Target, a Serratia tail fiber assembly protein (possibly one domain of it): MIMKNLKNLKQYTPNEPALGTTVAYLRDEGGNDWYESQKDFSADTVKVAYDADGIIWAVARDVSMLWPINLSVAEVSEKSAPRKLSDTGTWVFNDEKIIPRTYTKEEYKAQAQAQKELLLDEANKKPRLGKLN

Starting nanobody, numbered sequentially: QVQLQESGGGLVQAGGSLRLSCAVSGSSFIIRLMDWYRQAPGKQRELVASLSSDGSTDYADSVKGRFTITRDNAKNTVYLQMNSLKPEDTAVYYCHAIVRESDRPGLHRLYWGQGTQVTVSS

The site comprised target Q11, the L19 to A24 loop, helical Y35, strand residues W57 and A58, and the stretch from D62 to L71. The binder initially engaged it through R32 in CDR1 and through CDR3, which paired its backbone with target T22 and A24. All structures here, and every gain, loss or tie, were computed rather than measured. Each variant was built on the baseline, the best design up to that point.

## Variant 1

The replacements were L to Q at position 33 (CDR1) and D to Y at position 54 (CDR2), neither previously in steady contact. Predicted affinity rose, making this the baseline. The binder repositioned, and Q33 grazed target Q11 and I69. Y54 lay against target W57, A58, W67 and L71 and hydrogen-bonded to the W67 backbone. Covering that hydrophobic patch may have helped, but neither replacement was tested alone.

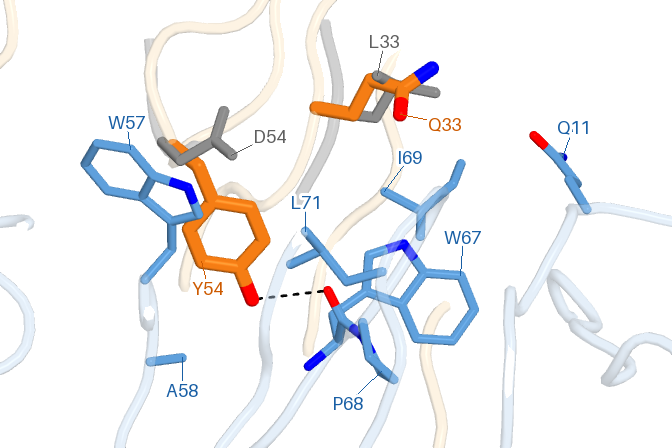
D54Y and L33Q near target W57, W67 and I69, with the old binder overlaid on the new pose (old side chains gray, new orange, target blue). Here and below, any dashes link polar atoms that lie close in one sampled model; the description keeps to bonds found in a majority of the models.

## Variant 2

This changed R to Q at position 32, Y to L at 54 and L to N at 110. R32 had bonded to the target M65 backbone, Y54 had covered the W57 patch, and L110 had touched target V23 and A24. The prediction placed it level with the baseline, which stayed. The M65 bond and V23 contact disappeared, and L54 kept only W57. A new hydrogen bond from binder Q33 to target W67 perhaps compensated.

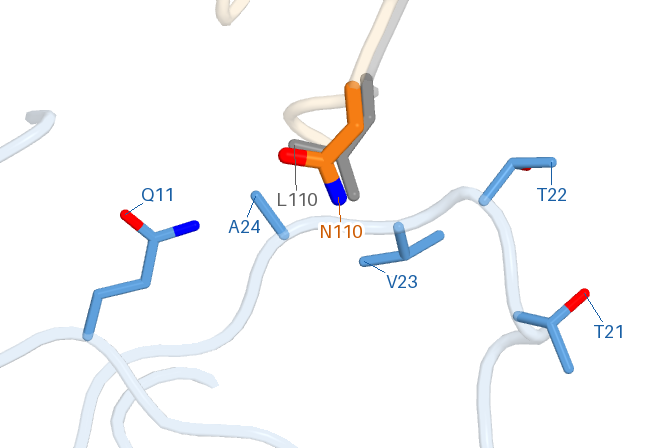
L110N beside target T22, V23 and A24.

## Variant 3

Next came R to H at position 32, I to T at 98 and R to F at 109. The arginines had bonded to target M65 and T22, while I98 touched target A24 and W67. Modelled binding was about unchanged, so nothing was kept. Both bonds and the A24 contact went, but H32 and T98 still met W67, and F109 rested on target T22 and V23, possibly offsetting the losses.

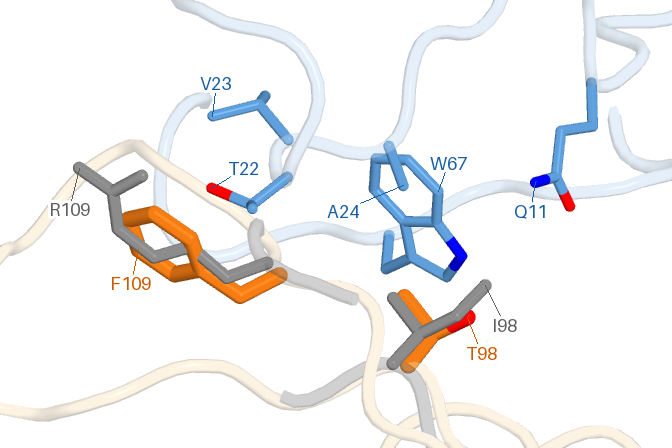
R109F and I98T near target T22, A24 and W67.

## Variant 4

G to H at position 106 replaced a CDR3 residue that skimmed target Y35 and S64. Predicted affinity rose, and H106 joined the baseline. It too only skimmed them. Binder Q33 gained a bond to target W67, but that had also appeared in variant 2, so the contacts left the gain largely unexplained.

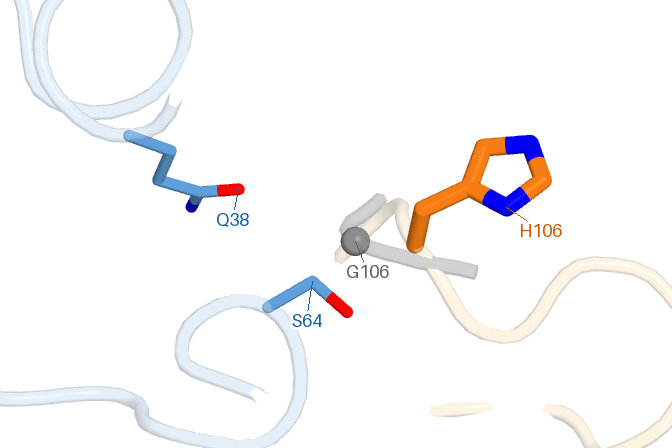
G106H near target Q38 and S64.

## Variant 5

This combined Y to G at position 54, L to E at 107 and R to Y at 109. The old residues had contacted the target's W57 patch, L19 and Y35, and T22, respectively. The prediction put it far below the baseline, and it was dropped. G54 made no steady contact, E107 traded Y35 for target V23, and Y109 leaned on T22 and V23. Removing a side chain and placing charge against a hydrophobic surface were both plausible costs.

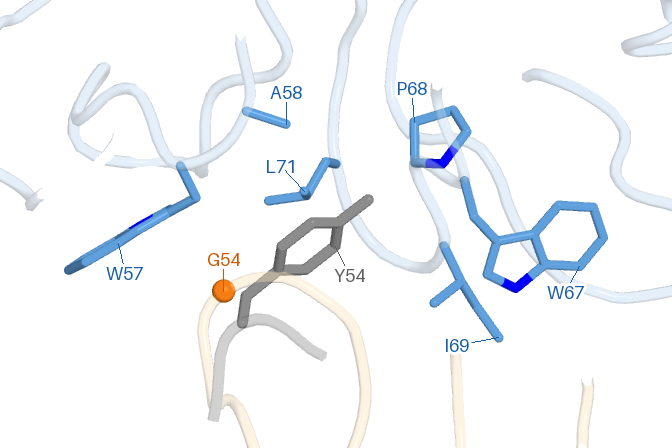
Y54G facing target W57, W67 and L71.

## Variant 6

H to M at position 108 altered a residue that touched target W67 and bonded through its backbone to target A24 and Y35. Computed binding held steady, and the baseline stood. Methionine preserved all these contacts, probably because the bonds did not need the histidine ring.

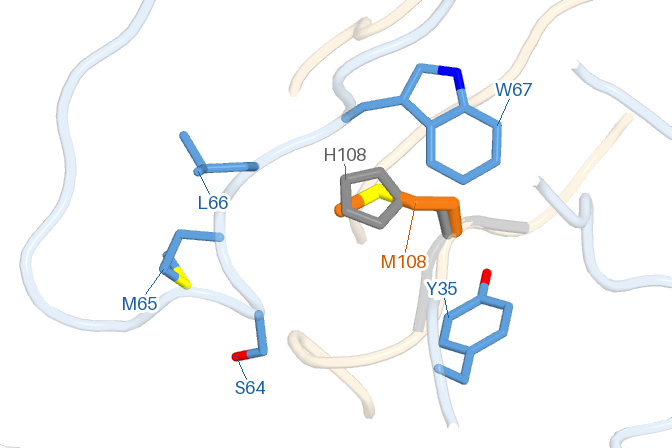
H108M between target Y35 and W67.

## Variant 7

The replacements were S to N at position 52, which grazed target I69; I to L at 98, against target A24 and W67; and L to W at 107, against target L19 and Y35. Predicted affinity fell steeply, and all were discarded. The complex could not be modelled reliably, so crowding by tryptophan was only a guess.

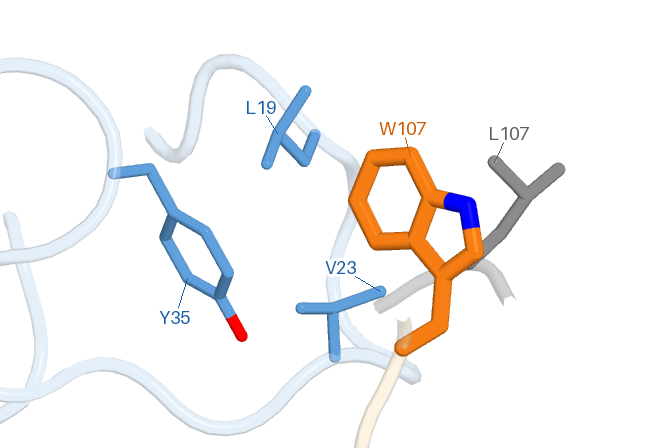
L107W with target L19, V23 and Y35.

## Variant 8

This changed S to P at position 52, H to M at 108 and L to E at 110. S52 had grazed target I69, H108 had met target A24, Y35 and W67, and L110 had lain along target T22 to A24. The prediction placed it above the baseline, which it replaced. P52 settled against I69, M108 preserved its predecessor's contacts, and E110 retained only the backbone bond to T22. Since M108 alone had been neutral, proline's nonpolar contact or the glutamate seemed likelier contributors.

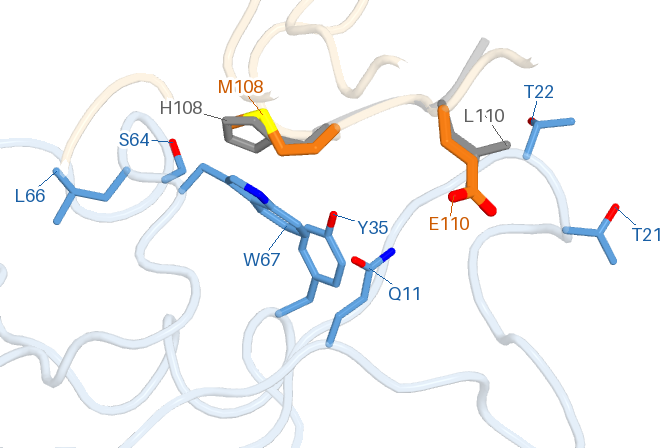
H108M and L110E near target T22, Y35 and W67.

## Variant 9

R to Y at position 109 replaced a hydrogen-bond partner of target T22. Modelled binding stayed about the same, so arginine remained. The ring rested on target T22 and V23, apparently a fair exchange for the bond.

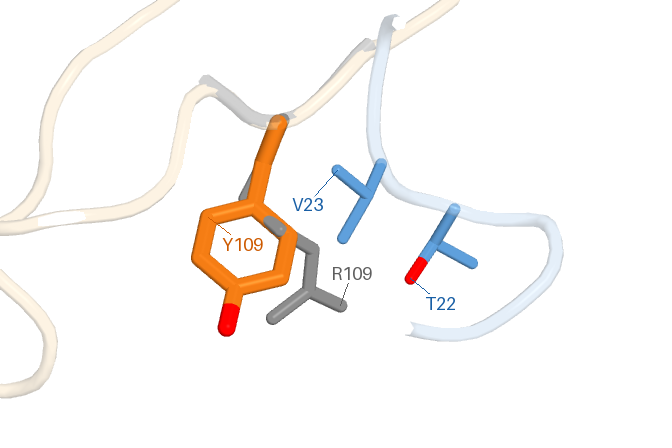
R109Y beside target T22 and V23.

## Variant 10

Here the replacements were R to F at position 32, Y to F at 54 and M to P at 108. These had bonded to target M65, W67, and A24 and Y35, respectively. Predicted affinity fell, and the baseline stood. Of those bonds only the one to A24 survived, and F54 touched just target W57. Proline lacks a backbone NH, which could explain the lost Y35 bond, though blame could not be apportioned.

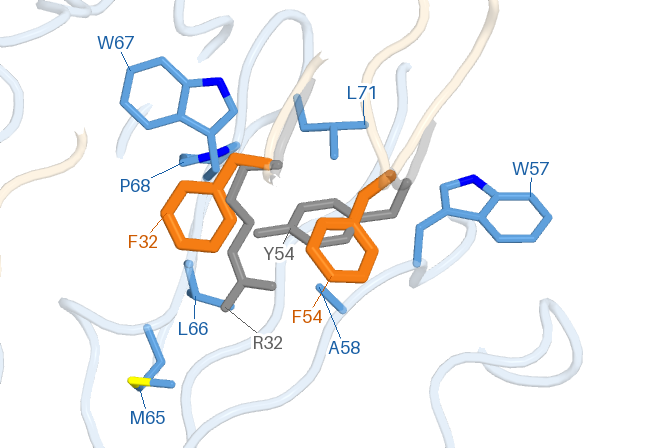
Y54F and R32F near target W57, M65 and W67.

## Variant 11

I to L at position 98 moved a side-chain branch beside target A24 and W67. The prediction ranked it below the baseline, so isoleucine stayed. Leucine touched the same residues, but binder R32 lost its bond to target M65, binder R109 lost packing against target T22, and binder R100 gained bonds to the target backbone from S64 to L66. This suggested that branching at the beta carbon fitted better here.

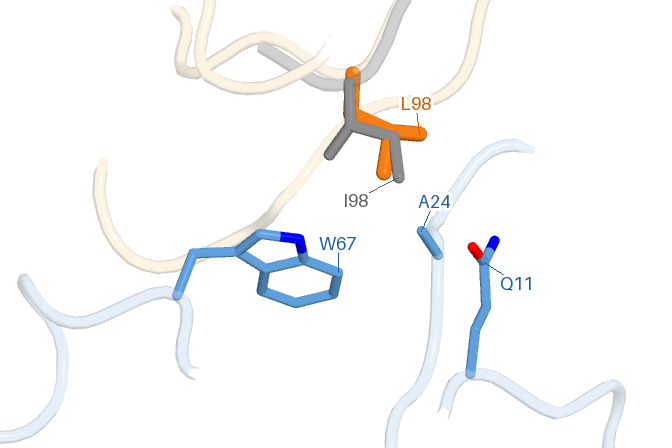
I98L against target A24 and W67.

## Variant 12

This combined S to P at position 56, H to Y at 96 and I to V at 98. S56 had no steady contact, H96 grazed target Q11, and I98 touched target A24 and W67. Computed binding improved, and all were carried forward. Y96 and binder Q33 now hydrogen-bonded to Q11, V98 kept isoleucine's contacts, and P56 brushed target W57 and L71. Satisfying the Q11 amide was a plausible, though unisolated, benefit.

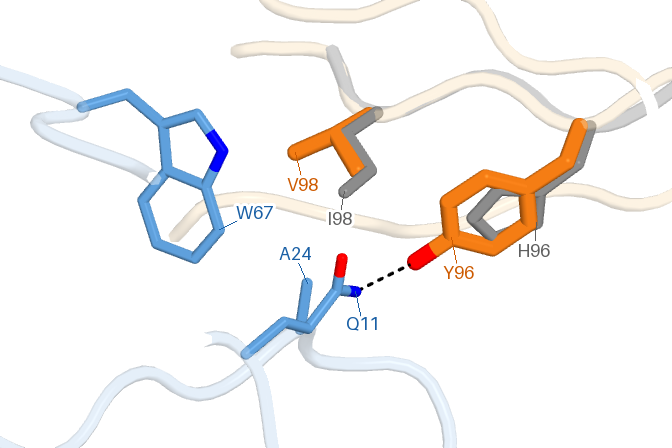
I98V and H96Y near target Q11, A24 and W67.

## Variant 13

The replacements were G to L at position 55, which brushed target W57 and L71; L to V at 107, against target L19 and Y35; and E to P at 110, backbone-bonded to target T22. Predicted affinity fell, and none was kept. L55 met W57, V107 exchanged L19 for target V23, and P110 touched target V23 and A24 but lost the T22 bond. Proline's missing NH was a likely contributor.

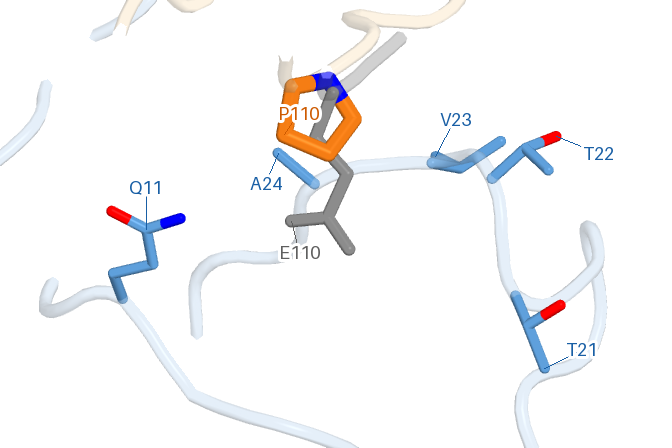
E110P beside target T22, V23 and A24.

## Variant 14

This changed Q to I at position 33, P to I at 52 and Y to I at 54. Q33 had bonded to target Q11 and W67, P52 had touched target I69, and Y54 had covered the W57 patch. The prediction placed it far below the baseline, and it was dropped. The binder moved, with I33 and I52 against I69 and I54 against W57 alone. Isoleucine could not supply the glutamine's side-chain bonds, which probably contributed.

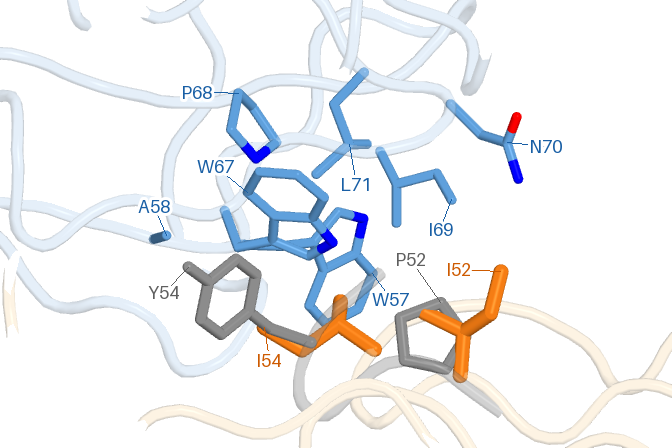
Y54I and P52I near target W57, I69 and L71.

## Variant 15

Next came Q to E at position 33, Y to F at 54 and V to Y at 98, whose main target partners had been Q11, the W57 patch, and A24 and W67, respectively. Modelled binding deteriorated sharply, leaving the baseline in place. No trustworthy binding arrangement emerged, so charge at 33 and bulk at 98 remained only suspects.

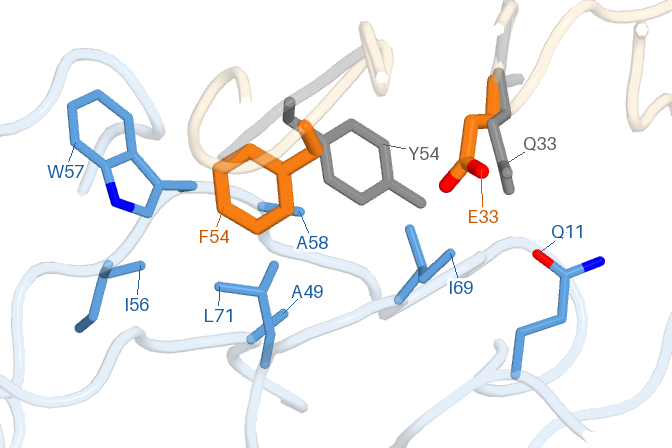
Y54F and Q33E overlaid on the earlier design's pose, near target Q11, W57 and I69.

## Variant 16

The replacements were P to A at position 105, which grazed target S64; L to T at 107, against target L19 and Y35; and E to D at 110, against target T22. Predicted affinity stayed level, and the baseline was retained. A105 still grazed S64, though binder H106 lost packing there. T107 touched target V23 and Y35, and D110 preserved the backbone bond to T22, perhaps explaining the tolerance.

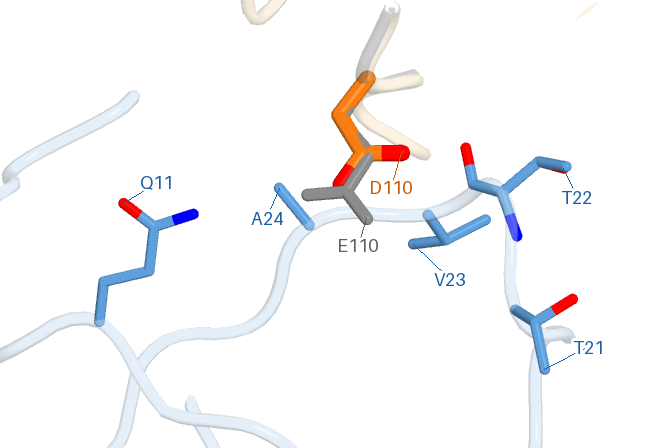
E110D beside target T21, T22 and V23.

## Variant 17

Y to T at position 54 replaced the ring touching target W57, A58, W67 and L71. The prediction placed it level with the baseline, so tyrosine stayed. Threonine touched only W57 and lost the bond to the W67 backbone, implying that tyrosine's broad contact mattered less than it appeared to.

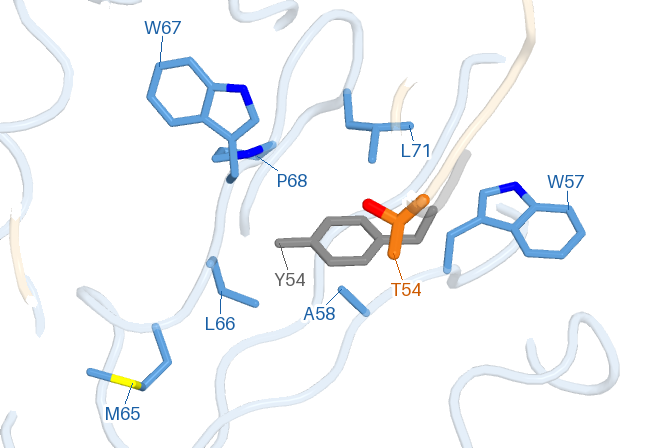
Y54T facing target W57, W67 and L71.

## What the predictions favored

The best design was variant 12, confidently modelled and predicted to bind far better than the start: QVQLQESGGGLVQAGGSLRLSCAVSGSSFIIRQMDWYRQAPGKQRELVASLPSYGPTDYADSVKGRFTITRDNAKNTVYLQMNSLKPEDTAVYYCYAVVRESDRPHLMREYWGQGTQVTVSS

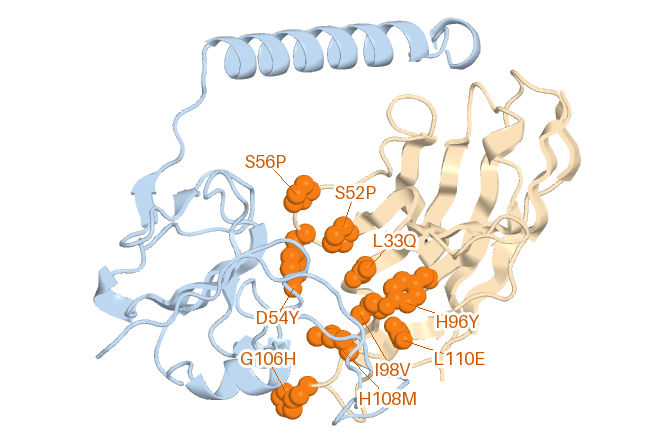
The final complex, with the target pale blue, the binder pale orange and changed side chains as orange spheres.

The predictions favored surrounding target W67 with binder positions 32, 33, 54, 98 and 108, while keeping the backbones of 108 and 110 bonded to target A24 and T22. Compact, beta-branched side chains suited 98. Neutral hydrogen-bonding residues at 33 and 96 engaged target Q11, P52 met target I69, and L107 covered target L19 and Y35, although support for these came from combined replacements. Histidine beat glycine at 106 on its own and bonded to target S64 in the final model. Positions 54 and 109 were more forgiving, accepting threonine and tyrosine respectively.

The clearest thing to avoid was leucine at 98. Proline at 108 or 110, glutamate or tryptophan at 107, tyrosine at 98, and glutamate or isoleucine at 33 were also suspect, but appeared only alongside other replacements.